Interviewer: The target is the CRISPR-associated endonuclease Cas9 from Mycoplasmatota, possibly a single domain of it.

Target sequence: MEISKEFAIRFWEAIYGREELVFDCFGTQIYKEDYGNTTLKRQTAKGESSYYGWTIDHILPISKGGDNSLNNLKVMHWLNNKEKSDKTSFIIDDVEYEVYKCKMGIDGYRGYGIQEKNTKKRVDWKARLKKHF

Starting antibody, numbered sequentially along each chain: VH: EVQLQESGPSLVKPSQTLSLTCSVTGDSVTSDAWSWIRKFPGNKLEYMGYISSSGRTYYHPSLKSRISITRDTSKNQYYLQLNSVTTEDTATYYCARDSLDYWGQGTSVTVSS VL: DIVLTQSPATLSVTPGDSVSLSCRASQSVDFFLHWYQQKSHESPRLLIKYVNYLESGIPSRFSGSGSGTDFTLSINSVETEDFGMYFCQQRFSEPFTFGGGTKLEIK

A model of the two together, with the target as the first chain:
Amino acid sequence: MEISKEFAIRFWEAIYGREELVFDCFGTQIYKEDYGNTTLKRQTAKGESSYYGWTIDHILPISKGGDNSLNNLKVMHWLNNKEKSDKTSFIIDDVEYEVYKCKMGIDGYRGYGIQEKNTKKRVDWKARLKKHF
Amino acid sequence: EVQLQESGPSLVKPSQTLSLTCSVTGDSVTSDAWSWIRKFPGNKLEYMGYISSSGRTYYHPSLKSRISITRDTSKNQYYLQLNSVTTEDTATYYCARDSLDYWGQGTSVTVSS
Amino acid sequence: DIVLTQSPATLSVTPGDSVSLSCRASQSVDFFLHWYQQKSHESPRLLIKYVNYLESGIPSRFSGSGSGTDFTLSINSVETEDFGMYFCQQRFSEPFTFGGGTKLEIK
């Protein structure tokens, strides 16, 4: 169940195309080249230093019965993924999130998703889906 | 609706440079990545390379010494330049959005003396 | 380079038949396998992306399956407009490669 760098880069491209600097689903910037890198800092446009490393997240964790299907994977800043860990409820930037089960609905493409716990506002990974996935 | 149109010469002499233009409408060359694909006689397709939204390029290793993909954002065009052509470069050339969901109509290029 | 071997090279059928076209990769491409149709005098047309995601506007008689190294494009009840060339492409390992194609022709 190990995700290779090659798989991760192609999965990034399925979501973001050839873009190199994007926001993850929580609004944190990530840089394509920094896959798996937890130590490299880069200067922001404002001159501040930040981490841009990212990993592949299992929406429903493997430890909780998740799998490696495309519908259970998400690109995520490594710090956000660390906060999520193997949990189905977690806090990022003072907002509480939870994993929810998607209905096998009209599109048939999702098993699990992430939503804000209090508002049920979905963290929508389909922002660029029409273009690339 | 995204549309792509190739233009350029249909005949190029060996050792010359093949230069093709792709005109894009319905999308911006700076909002996506754009690629060149060619189809040889005998129905063999080759993915030649792309130019990204930021202007970075990828080239097929077999072409890397003689290919260039560039763009002109003010004209919303991107270009293929293939140096030192031989008869083996005879093909139909397609431009496409890099996800390959939109293709140009193709332009036939013959390399012959 | 990953070689994609498509079989059969030519498939002759009568409209209404159901068919399967094979694409086999020389090494795993995970789910990064796409299918294209090219009719005479036309540009290639994306049919299916990521093994089994049908592109918008493509008839539901087309479907895809497989993973890793073995992939299948299926056409349920072939229609006259379906005749032409079919290509698979892997976009997992650079250089991205196409298969040699299967010609679907009328019997």

All structures and outcomes here are computed predictions, untested by experiment.

What does heavy L100F do?

Designer: It comes out ahead in the prediction and becomes the incumbent. Neither leucine nor phenylalanine keeps steady contact with the target, so the effect may be indirect. Elsewhere, heavy Y47 gains a hydrogen bond to target R18, while heavy R97 approaches the like-charged target K131.

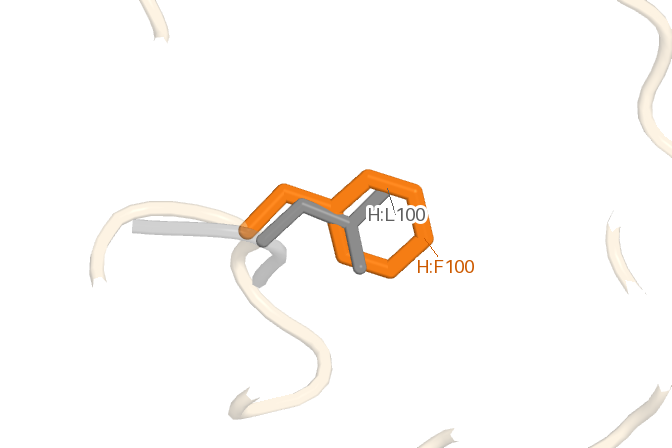
Heavy L100F, with the old side chain gray and the new one orange; target residues, blue in these close-ups, are too distant to appear. Dashes in these pictures mark polar contacts in a single prediction; the text goes by what most predictions agree on, which may be fewer bonds.

Interviewer: And light Y53Q?

Designer: Predicted affinity falls, so tyrosine stays. Its ring rests against target L70 and F133, whereas glutamine only grazes target L70 and N71. Light Y50 also loses target F133, and heavy D32 its salt bridge to target K131. This hydrophobic patch seems to suit a broad ring.

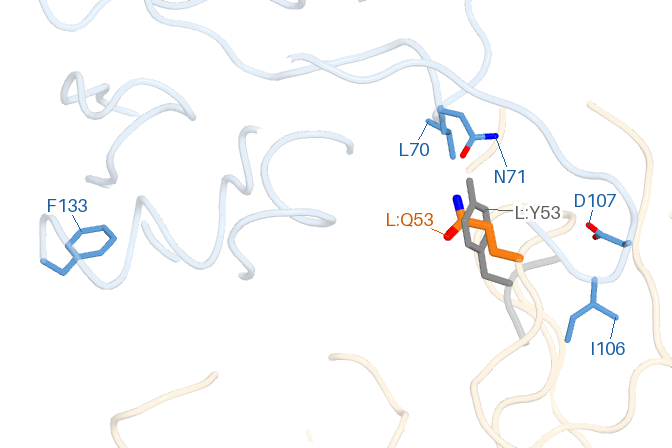
Light Y53Q beside target L70, N71 and F133.

Interviewer: How does heavy S52F fare?

Designer: It is predicted to bind far worse and is dropped. Serine just brushes target R18 and E20. With phenylalanine, no reliable binding arrangement emerges, perhaps because the ring has no room.

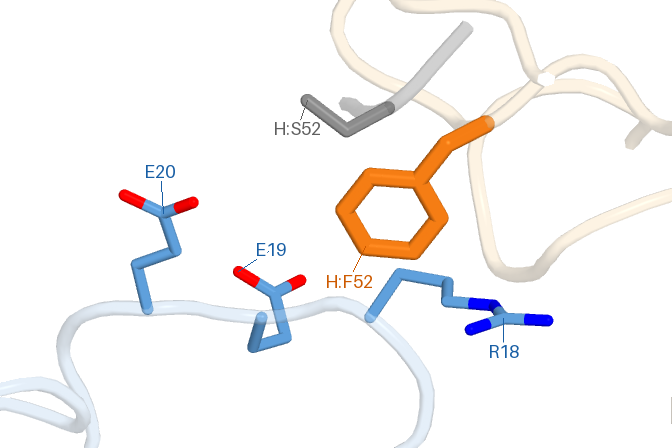
Heavy S52F with target R18, E19 and E20.

Interviewer: What about light F92L?

Designer: The predicted effect is strongly negative, and phenylalanine remains. Leucine keeps the packing against target E6 and the backbone hydrogen bond to target R10, but loses target F7. Reaching that ring probably matters.

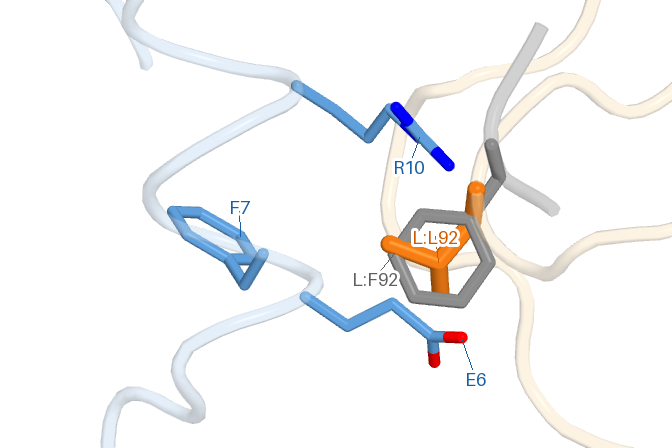
Light F92L with target E6, F7 and R10.

Interviewer: What happens with light F96W?

Designer: That design comes out behind in the prediction and is set aside. Phenylalanine lies against target R10, but tryptophan meets target G17, with the antibody docked differently. The larger ring may not fit the original arrangement.

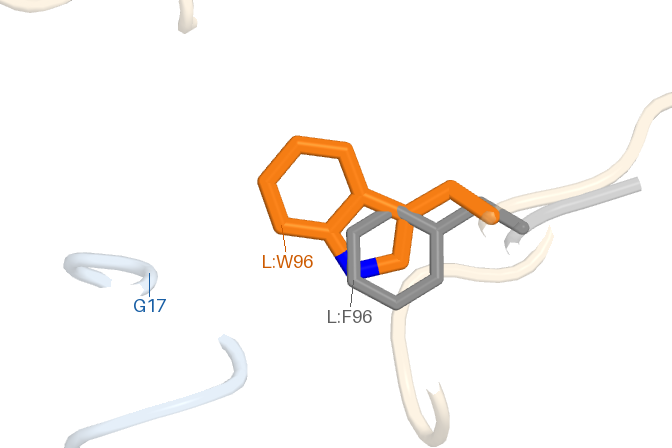
Light F96W near target G17, with the old binder laid onto the new pose.

Interviewer: And light F96D, at the same position?

Designer: It is predicted to strengthen binding and joins heavy L100F in the incumbent. Packing against target R10 gives way to a salt bridge with target R18, although heavy R56 loses its bridge to target E33. A small acid plausibly complements these arginines better than a ring does.

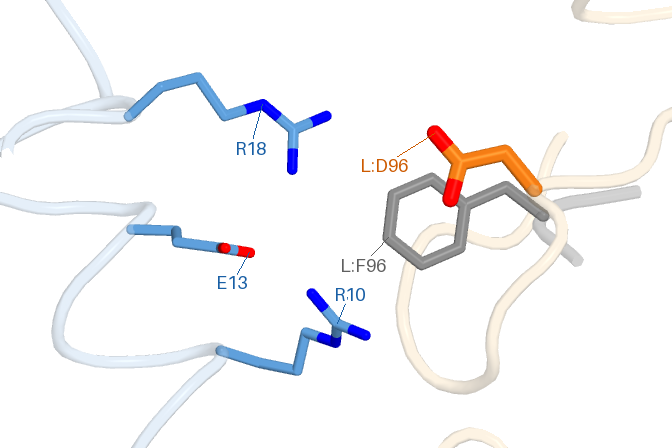
Light F96D with target R10, E13 and R18.

Interviewer: What does heavy D98E give?

Designer: Predicted affinity drops, so aspartate is kept. Both acids form a salt bridge with target R18, and glutamate also packs against it. The contacts don't explain the loss, though the longer side chain might be strained.

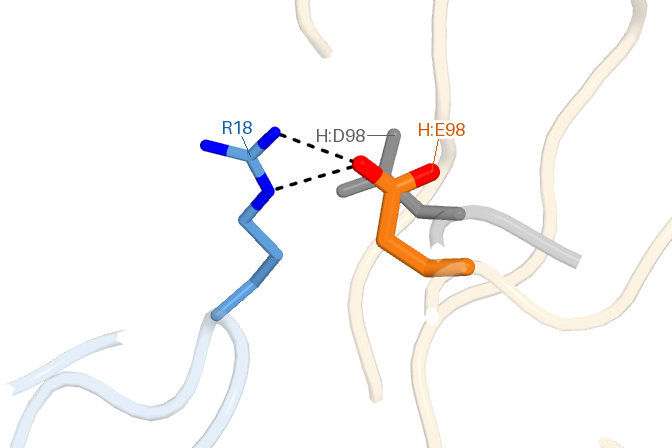
Heavy D98E beside target R18.

Interviewer: How about light E94K?

Designer: This replacement is predicted to weaken binding and is discarded. Lysine still lies along target R10, but puts a positive charge where glutamate makes a salt bridge. Repulsion likely outweighs a new contact between light F31 and target F7.

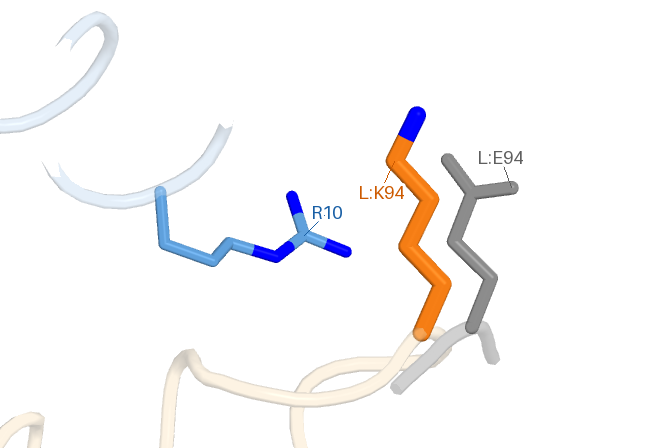
Light E94K beside target R10.

Interviewer: What is the effect of heavy R56Y?

Designer: Predicted binding is about the same, and the incumbent stands. Arginine packs against target E20 and forms a salt bridge with it, while tyrosine hardly reaches it. Light Y53 also loses its hydrogen bond to target N71. Neither interaction appears decisive here.

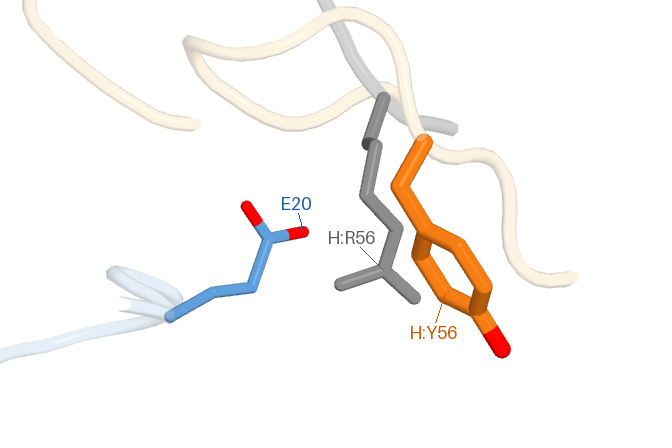
Heavy R56Y beside target E20.

Interviewer: And heavy S53Y?

Designer: It is predicted to bind worse, so serine stays. Tyrosine retains a hydrogen bond to target E19 and adds packing there, and light Y53 gains packing on target N71. These contacts leave the decline unexplained.

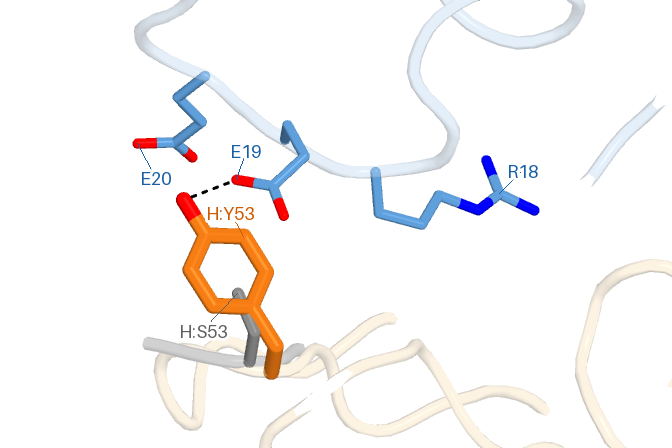
Heavy S53Y with target R18, E19 and E20.

Interviewer: What does heavy S52A do?

Designer: The predicted effect is neutral, and it is not adopted. Alanine, like serine, only skims target R18, while light F31 picks up target F7. Taken with heavy S52F, this suggests that small size matters more than the hydroxyl.

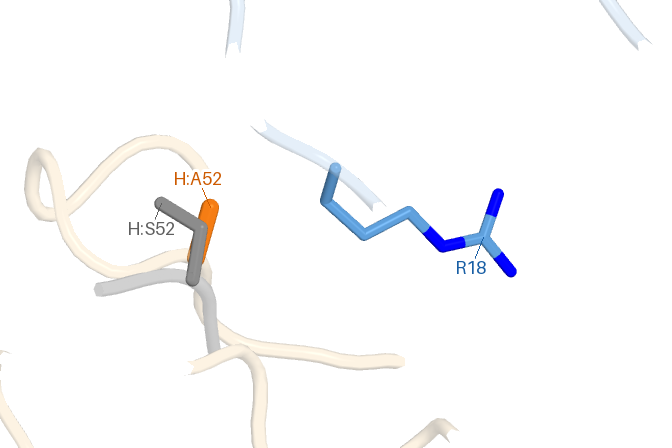
Heavy S52A beside target R18.

Interviewer: How does light F32L turn out?

Designer: Predicted affinity falls sharply, and the incumbent is unchanged. Phenylalanine nestles against target F7, R10 and F11, where a ring can meet both aromatic neighbours and the arginine. Leucine yields no dependable docking, suggesting that this ring anchors the interface.

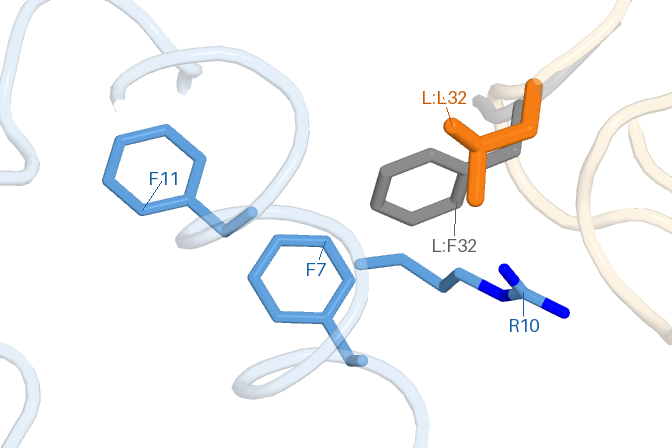
Light F32L with target F7, R10 and F11.

Interviewer: And next door, light F31Y?

Designer: It comes out level in the prediction, so phenylalanine is retained. Either ring makes only glancing contact with target L70, and the added hydroxyl finds no evident partner.

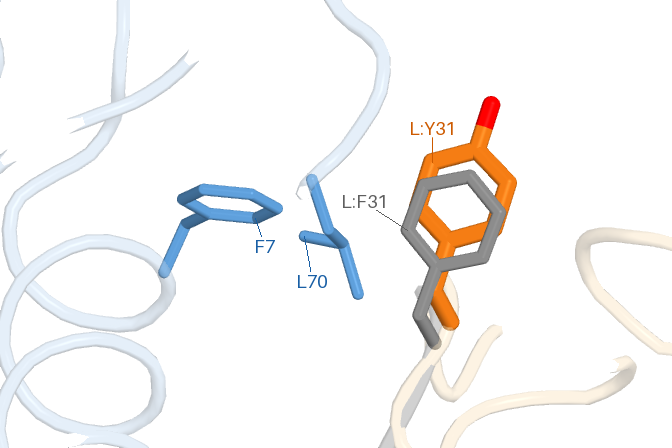
Light F31Y with target F7 and L70.

Interviewer: What happens with light F92R?

Designer: Predicted affinity rises, making this the incumbent. Arginine preserves the packing on target F7 and the backbone hydrogen bond to target R10, and turns the contact with target E6 into a salt bridge. Light F31 gains target F7, F11 and L73, while light E94 loses its bridge to target R10. Unlike leucine, arginine still reaches target F7, so length may count for more than aromaticity.

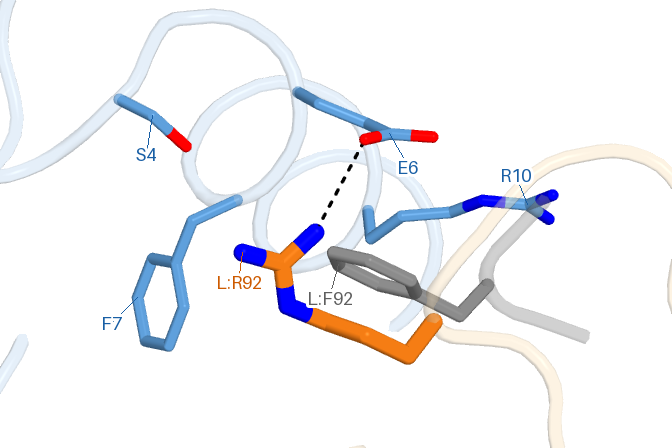
Light F92R with target S4, E6, F7 and R10.

Interviewer: What about light D96F in this background?

Designer: It comes out far behind in the prediction, so aspartate stays. The acid now bridges target R10 and R18, whereas phenylalanine merely packs on the former. Light E94 regains its bridge to target R10, but light R91 loses its backbone hydrogen bond there. Light F31 also lets go of target L73, and light Y50 of target L70. Negative charge here seems to support the wider interface.

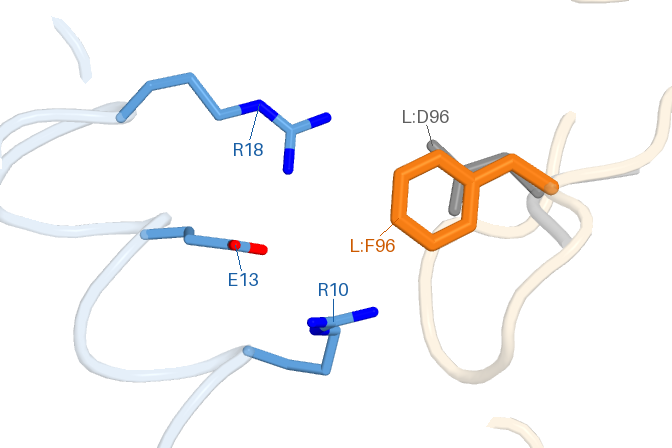
Light D96F with target R10, E13 and R18.

Interviewer: Which design is best overall?

Designer: The one carrying heavy L100F and light F92R/F96D. It is predicted to bind far better than the starting antibody, with a confidently modelled interface.

Its sequence is: VH: EVQLQESGPSLVKPSQTLSLTCSVTGDSVTSDAWSWIRKFPGNKLEYMGYISSSGRTYYHPSLKSRISITRDTSKNQYYLQLNSVTTEDTATYYCARDSFDYWGQGTSVTVSS VL: DIVLTQSPATLSVTPGDSVSLSCRASQSVDFFLHWYQQKSHESPRLLIKYVNYLESGIPSRFSGSGSGTDFTLSINSVETEDFGMYFCQQRRSEPDTFGGGTKLEIK

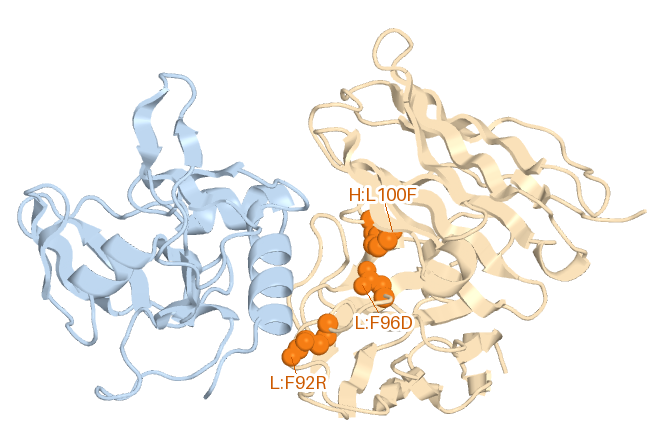
The final complex, with the target pale blue, the binder pale orange and side chains that differ from the start as orange spheres.

Interviewer: What does this target want from a binder?

Designer: The predictions favor short acids facing its arginines: light D96 for target R10 and R18, and heavy D98 for target R18. They favor aromatic rings on its hydrophobic patches, with light F32 against target F7 and F11, and light Y53 against target L70 and F133. Light position 92 does best with arginine, which reaches target F7 while pairing with target E6. Phenylalanine is preferred at heavy 100, probably for indirect reasons.

Heavy 56 and light 31 tolerate tyrosine. The predictions argue against bulky rings at heavy 52 and 53 or light 96, a longer acid at heavy 98, and positive charge at light 94. They also disfavor leucine at light 32 or 92, and glutamine at light 53.